# Reshaping a minibinder against a winged helix-turn-helix regulator

The starting design was a helical minibinder of 72 residues, modelled with its first and third helices against a bacterial winged helix-turn-helix transcriptional regulator.

Target sequence: MTNESPECQDIHAHGGNIRTIEGVSDATLEKAARIFRALGDPARLRILTVLSQGEACVSELATKDQLSTVSQRLRVLHSEDIVRRKRNGKHIIYSLADRHVVEMILNALDHAGETPPAE

Starting design: MSDKEYKEFVKEFIDENNVDIQDLLWDKEGIEERLEKIKKKVFKKAKRKGMSPEDGIEAFRRLMEKIFGFSQ

Predicted structure:
């Protein structure tokens, strides 16, 4: 008896316990890569850390920086769907786009803040 | 006017005009026209507060510094 099937399934996922990426398109991988590149900046991460605690306007995010600088950072984050931007009366309010983004930010910060195991 | 009074003026102005300022920074189209509208609003607010024309000019300069980091 053989533990092997005909060879045509070598190109595609098959019934074995083989990891596949059939459910992840190249477009999805490119989007995910862009998200991680957008997160790869401490100044943008600082904004995201504040937003993980609740929504904020640009003035609340720009305590030490010029508004143009903070707005540029927010534009980058918004272009990758990491933050949402909405009008609330006389103010523009920013928030993290969804629960997945919140979890990503909090997990990254938790991991980065971990103390290495004692030797 | 004192440094503290200018800072409070700029803070109030940004709060009152948050949407217009955010739109100006977000959309490059028409930035000169939007800056002119912002300038007019600064001088209107300064006049309502009894500020001299010179104080209005300085308030606008400080606003531009807060928004862009340089005087224009």
């Amino acid at each position: 008896m053989t533990n092997e099937s005909p060879e045509c399934q070598d190109i595609h996922a098959h019934g074995g316990n083989i990891r596949t990426i059939e459910g992840v398109s190249d477009a999805t991988l490119e989007k995910a890569a862009r998200i991680f590149r957008a997160l790869g900046d401490p100044a943008r991460l600082r904004i995201l850390t504040v937003l993980s605690q609740g929504e904020a306007c640009v003035s609340e995010l720009a305590t030490k920086d010029q508004l143009s600088t903070v707005s540029q950072r927010l534009r980058v984050l918004h272009s990758e769907d990491i933050v949402r931007r909405k009008r609330n009366g006389k103010h523009i309010i920013y928030s993290l786009a969804d629960r997945h983004v919140v979890e990503m930010i909090l997990n990254a910060l938790d991991h980065a803040g971990e103390t290495p195991p004692a030797e | 006017m004192s440094d503290k009074e200018y800072k409070e003026f700029v803070k109030e102005f940004i709060d009152e005009n948050n949407v217009d300022i955010q739109d100006l920074l977000w959309d490059k189209e028409g930035i000169e026209e939007r800056l002119e509208k912002i300038k007019k609003k600064v001088f209107k607010k300064a006049k309502r507060k009894g500020m001299s024309p010179e104080d209005g000019i300085e308030a606008f300069r400080r606003l531009m510094e807060k928004i862009f980091g340089f005087s224009q």

Along the binder's first helix, Asp15, Asn18 and Val19 met the target strand around His91, while Gln22 and Asp23 reached target Tyr94 and Arg85. Binder Ile14, Leu25 and Trp26 lay along the target helix spanning Leu67 to His78. From the third helix, binder Lys66 and Ile67 hydrogen-bonded to the target backbone between Ala62 and Ser68.

Every structure here, like every gain, loss or lack of change, was computed rather than measured. Each round altered the best design so far, called the parent sequence, and was compared with it.

## The target's loops and strands

The first round put leucine in place of binder Lys66, and predicted affinity was far lower. Lysine had hydrogen-bonded to the backbone of target Ala62 and Asp65, which a hydrocarbon side chain cannot do. That loss was a plausible cause, although the variant could not be placed reliably on the target.

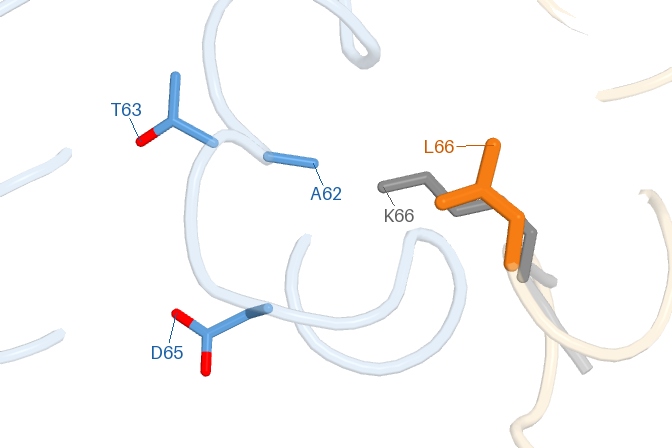
Leucine (new side chain, orange) in place of binder Lys66 (old side chain, gray), beside target Ala62, Thr63 and Asp65 (blue). Throughout, dashed lines are the polar contacts of just the one model drawn; only those that persist from model to model count as bonds in the text.

Alanine in place of binder Val19 left computed binding about the same. Alanine kept valine's contacts with target Lys90, His91 and Ile92 but no longer reached Arg87, suggesting that the extra bulk was dispensable. Among nearby shifts, binder Asp23 moved its salt bridge from target Arg85 to Arg87. The parent sequence kept valine.

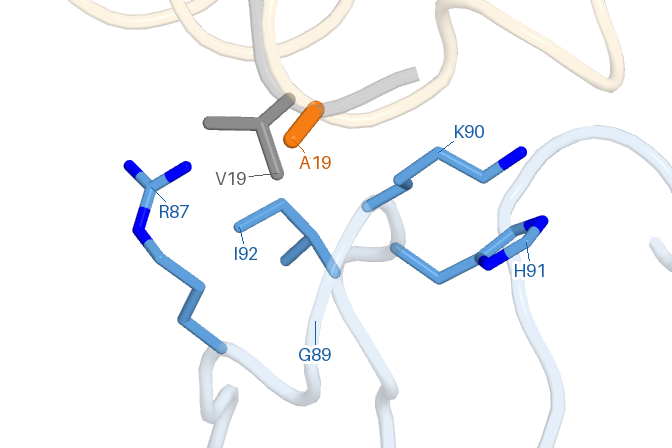
Alanine in place of binder Val19, with target Arg87, Lys90, His91 and Ile92.

The next round put serine in place of binder Asn18, valine in place of Asp23, and alanines in place of Leu25 and Glu65. The predicted effect was strongly negative. The first three originals had supplied a hydrogen bond to target Ile92, a salt bridge to Arg85 and packing against the target helix. With no dependable model of the complex, the blame could not be apportioned.

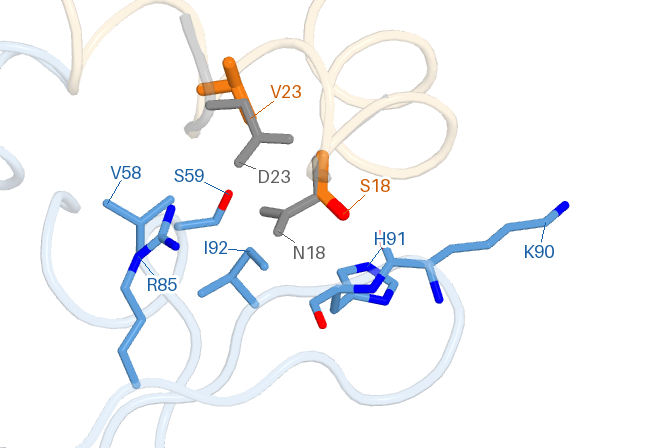
Serine and valine in place of binder Asn18 and Asp23, overlaid on the parent's pose near target Arg85, His91 and Ile92.

With alanine in place of binder Gln22, computed binding went up. Glutamine had rested against target Val58 and Ile92 and hydrogen-bonded to Tyr94. Alanine retained the Ile92 contact, and its backbone gained a hydrogen bond to target Arg85. A small, helix-favoring residue may have let the first helix settle better, outweighing the lost bond. Ala22 entered the parent sequence.

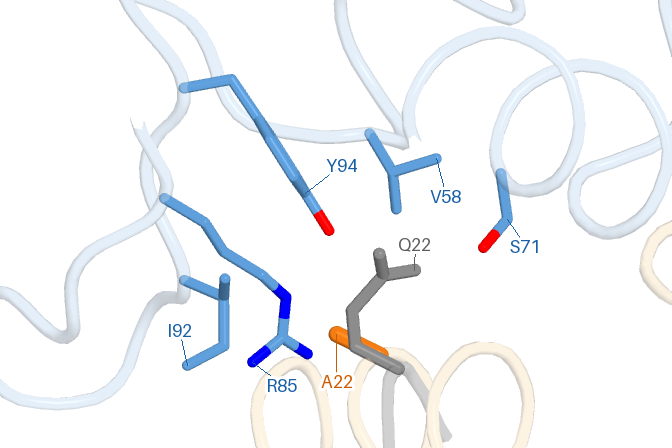
Alanine in place of binder Gln22, with target Val58, Arg85, Ile92 and Tyr94.

## Around the binder's helices

Phenylalanine in place of Leu24, in the binder's first helix, was computed to be unfavorable. Neither side chain touched the target consistently, so the contacts did not explain the decline.

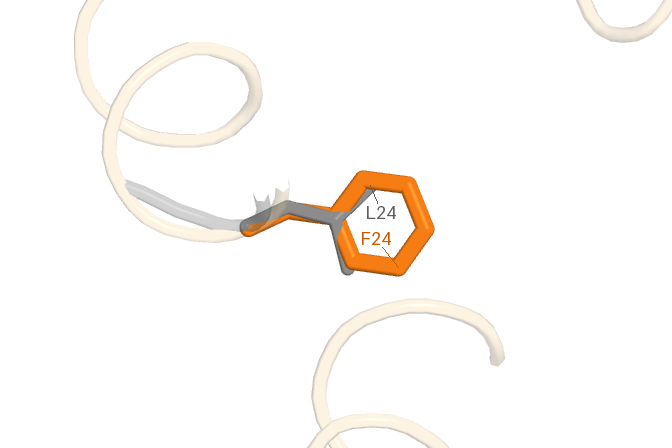
Phenylalanine in place of binder Leu24, with no target residue close enough to draw.

Arginine in place of Lys40, in the binder's second helix, had a roughly neutral predicted effect. The replacement preserved a positive charge at a position without lasting target contact, and it was not carried forward.

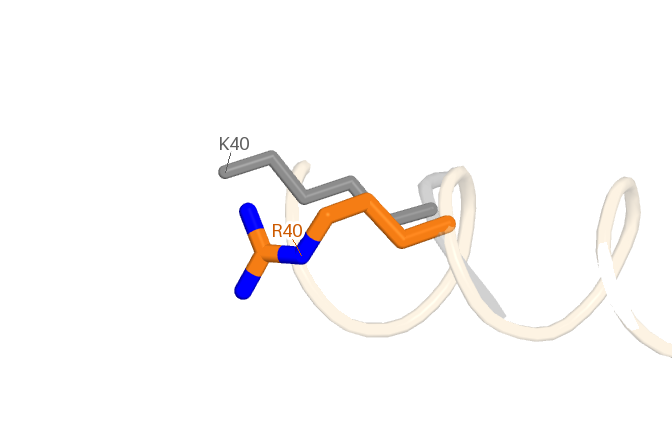
Arginine in place of binder Lys40, with no target residue within drawing range.

With arginine in place of binder Lys66, predicted affinity was higher. Both residues hydrogen-bonded to the backbone of target Ala62, Asp65 and Leu67, so no new partner accounted for the gain. Arginine's broad guanidinium group may have offered better geometry to the loop's carbonyl oxygens. The parent sequence now carried Ala22 and Arg66.

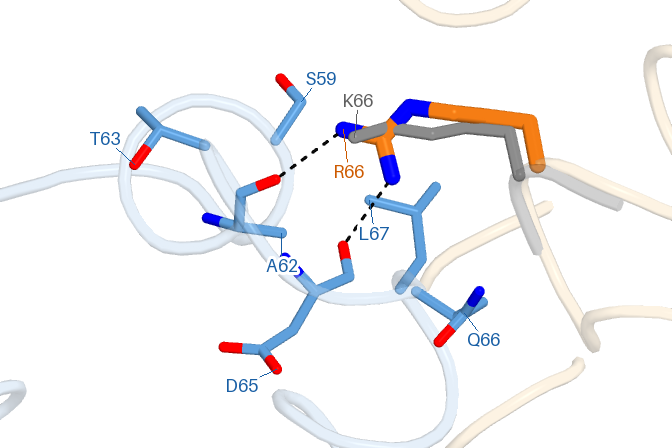
Arginine in place of binder Lys66, with target Ala62, Asp65 and Leu67.

Another round combined serine in place of binder Asn18, valine in place of Leu25, leucine in place of Glu65 and lysine in place of Arg66. Computed binding went down. Serine hydrogen-bonded to target His91 instead of the Ile92 backbone, binder Asp15 lost its bond to that histidine, and lysine missed target Asp65. Undoing the arginine gain probably contributed, but this round could not separate the effects.

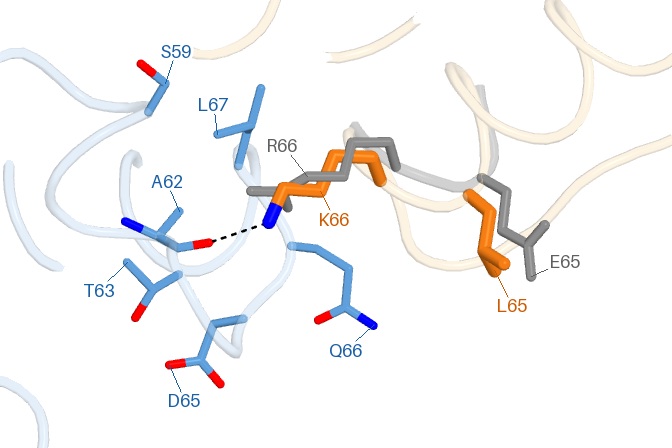
Lysine and leucine in place of binder Arg66 and Glu65, near target Ala62, Asp65 and Gln66.

## The target's helix and its flanks

Glutamate in place of binder Trp26 sent computed binding sharply down. The tryptophan had spanned target Leu74, Arg75 and His78 on the helix and Arg85 and Tyr94 on the strands. Glutamate made only a salt bridge to target Arg85, while binder Asp23 lost its own. A complementary charge was apparently a poor substitute for broad packing.

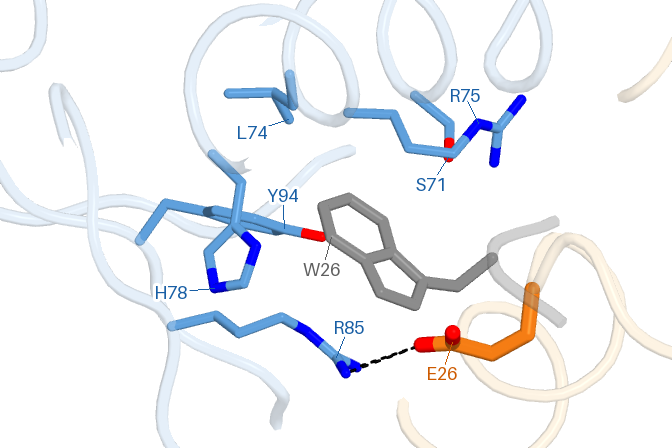
Glutamate in place of binder Trp26, with target Leu74, Arg75, His78, Arg85 and Tyr94.

Asparagine in place of binder Trp26 was computed to be highly unfavorable, and no trustworthy bound arrangement emerged. Because asparagine is uncharged, the two replacements together pointed to loss of the large aromatic ring as the shared problem.

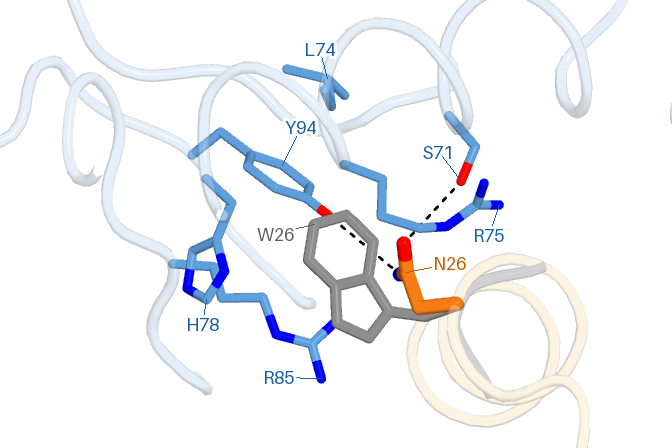
Asparagine in place of binder Trp26, with target Leu74, His78 and Tyr94.

For glutamate in place of binder Arg66, predicted affinity was much lower. The hydrogen bonds to target Ala62, Asp65 and Leu67 vanished, leaving only glancing contact with Gln66 and Leu67. Like leucine, glutamate lacks a positively charged hydrogen-bond donor, which this loop seemed to require.

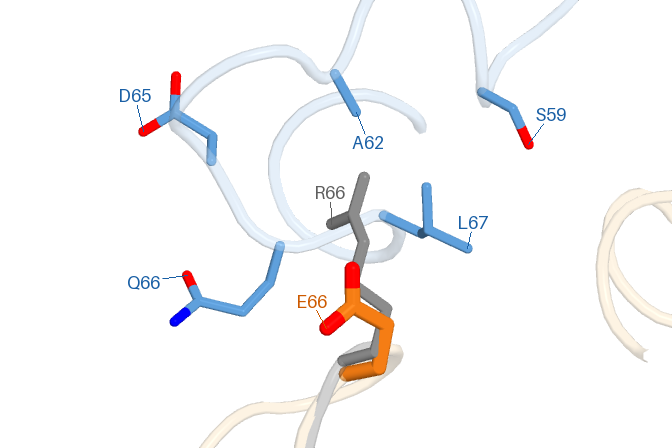
Glutamate in place of binder Arg66, with target Ala62, Asp65, Gln66 and Leu67.

Methionine in place of binder Asn18 came together with glycine in place of Val19, glutamine in place of Phe68 and leucine in place of Gly69. The predicted effect was large and negative, with no convincing docked structure. Binder Asn18 and Val19 had engaged target His91 and Ile92, and binder Phe68 had leaned on target Ser68. Both patches changed at once, so no single cause stood out.

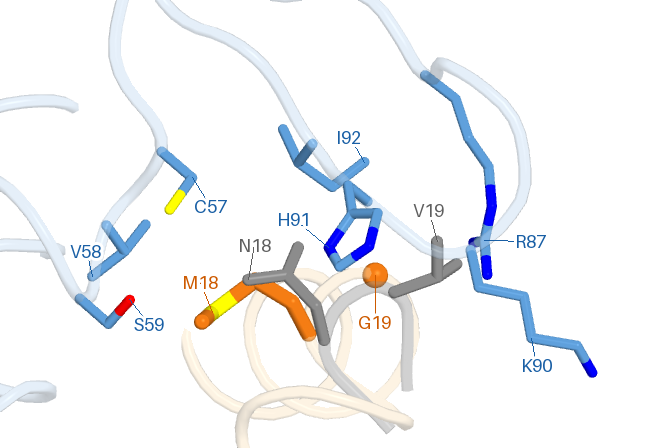
Methionine and glycine in place of binder Asn18 and Val19, near target Lys90, His91 and Ile92.

Serine in place of binder Asp23 made predicted affinity far lower and left the binder's placement uncertain. Aspartate had formed a salt bridge with target Arg85. Short, neutral serine cannot, which suggested that this charge pairing helped anchor the first helix.

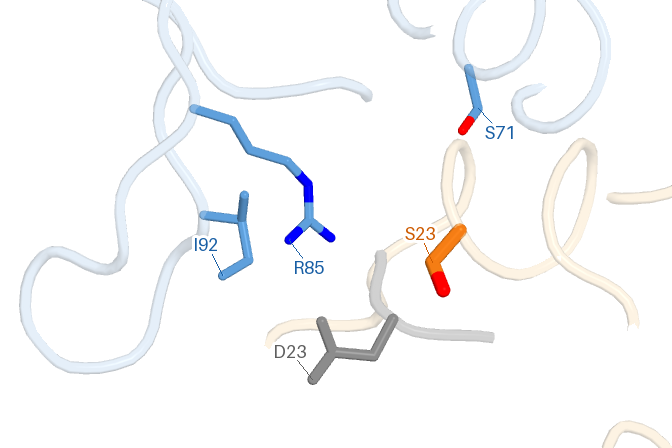
Serine in place of binder Asp23, overlaid on the parent's pose near target Ser71, Arg85 and Ile92.

With isoleucine in place of Lys28, in a binder loop, computed binding went down steeply. Lysine had sat near the like charge of target Arg75, so removing it might have been expected to help, yet the variant found no reliable position. The contacts did not explain this; perhaps a branched, hydrophobic residue suited the loop poorly.

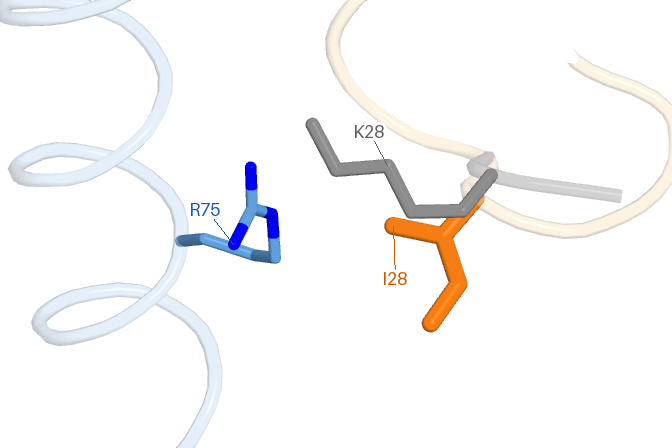
Isoleucine in place of binder Lys28, with target Arg75.

Valine in place of binder Leu25, this time alone, was computed to be unfavorable. Leucine had covered target Leu67, Ser68 and Ser71. The shorter valine kept both serine contacts and added a backbone hydrogen bond to Ser71, but fell short of target Leu67. That hydrophobic contact was probably worth more than the added bond.

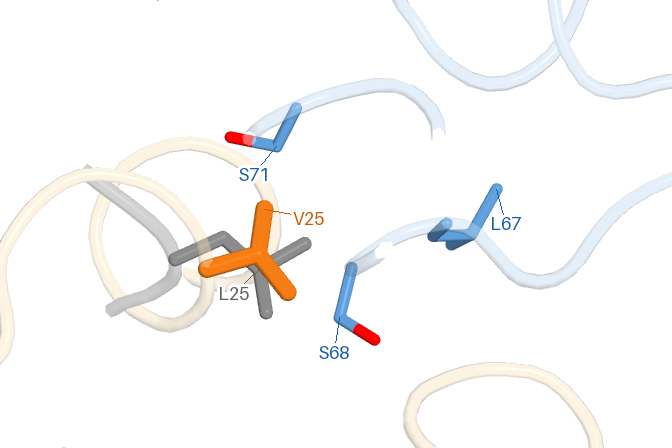
Valine in place of binder Leu25, with target Leu67, Ser68 and Ser71.

The following round put leucine in place of binder Val10, histidine in place of Asn18, glutamate in place of Ala22 and lysine in place of Arg66. Predicted affinity was far lower. Glutamate bonded to target Arg85 and Tyr94, but binder Asp23 lost its salt bridge, possibly through competition. The bonds from binder positions 18 and 66 to target Ile92 and Asp65 also disappeared, while position 10 stayed off the interface. Any of these replacements could have contributed.

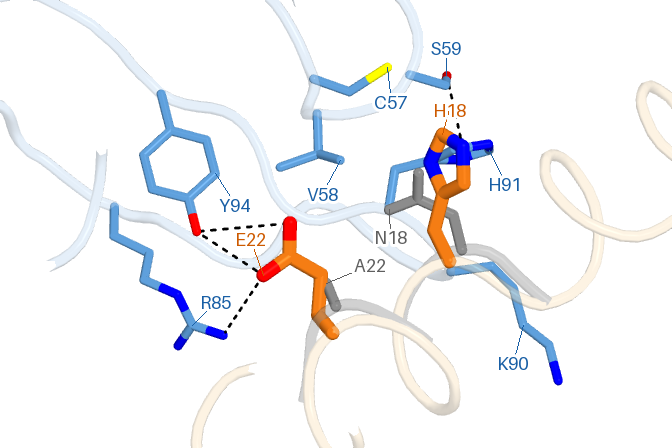
Histidine and glutamate in place of binder Asn18 and Ala22, near target Cys57, Arg85, His91 and Tyr94.

Glutamine in place of binder Leu25 had a strongly negative predicted effect, and the complex could not be modelled with confidence. A polar amide was presumably a poor neighbor for target Leu67. Taken with valine, this suggested that the position needed both reach and hydrophobicity.

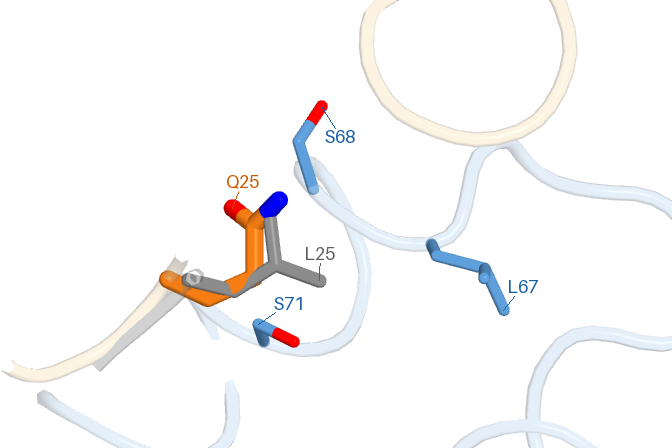
Glutamine in place of binder Leu25, with target Leu67, Ser68 and Ser71.

## The edges of the interface

Alanine in place of binder Val19 was next combined with glycine in place of Lys28, arginine in place of Lys41 and leucine in place of Ile67. Computed binding went up, and all four joined the parent sequence. Ala19 made a backbone hydrogen bond with target Lys90, and binder Asp23 added a salt bridge to target Arg87. Glycine removed the like charge near target Arg75, the new leucine nestled against target Leu67, and Arg41 made no sustained contact. Alanine alone had been neutral in an earlier parent, and no single replacement could be credited.

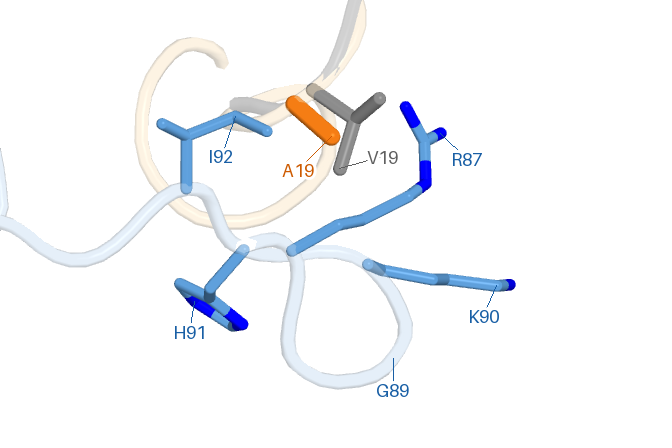
Alanine in place of binder Val19, beside target Arg87, Lys90, His91 and Ile92.

Leucine in place of binder Ala19 was computed to be very unfavorable, with no well-defined binding mode. Alanine had fitted against target Lys90, His91 and Ile92. Since valine had also been tolerated, the longer leucine probably exceeded the room available.

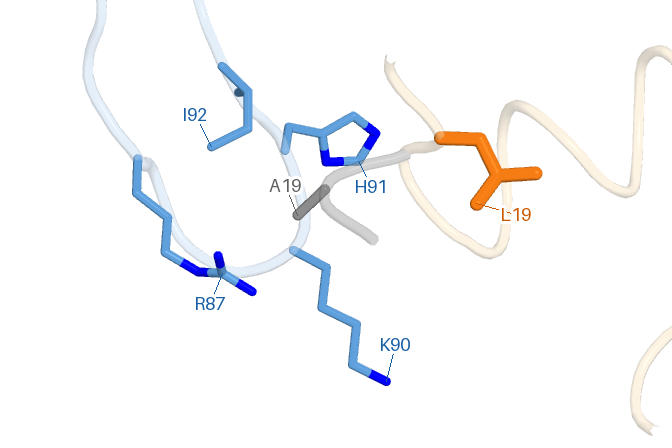
Leucine in place of binder Ala19, overlaid on the parent's pose near target Lys90, His91 and Ile92.

## What the target wanted from a binder

The best design carried Ala19, Ala22, Gly28, Arg41, Arg66 and Leu67, and its predicted affinity was far higher than the starting design's, with a confidently modelled interface.

Final design: MSDKEYKEFVKEFIDENNADIADLLWDGEGIEERLEKIKKRVFKKAKRKGMSPEDGIEAFRRLMERLFGFSQ

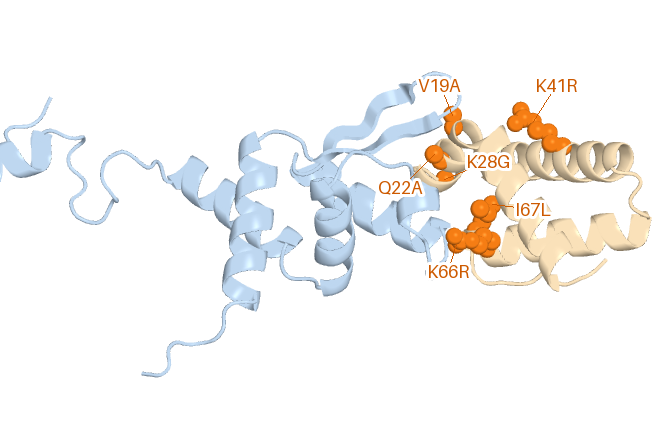
The final complex, with the target pale blue, the binder pale orange and side chains that differ from the start as orange spheres.

The predictions favored a first helix with a large aromatic residue at position 26 between the target's helix and strands, leucine at 25 reaching target Leu67, and aspartate at 23 facing target Arg85 and Arg87. On the binder's third helix they favored a positive hydrogen-bond donor at 66, preferably arginine, for the target's loop backbone. Small side chains suited the contact with the strands: alanine at 22, and alanine or valine at 19.

They disfavored smaller polar residues at binder position 26, shorter or polar ones at 25, loss of the charge at 23, leucine or glutamate at 66, leucine at 19, phenylalanine at 24 and isoleucine at 28. Keeping binder Asn18 also looked prudent, although it was only ever replaced alongside other residues.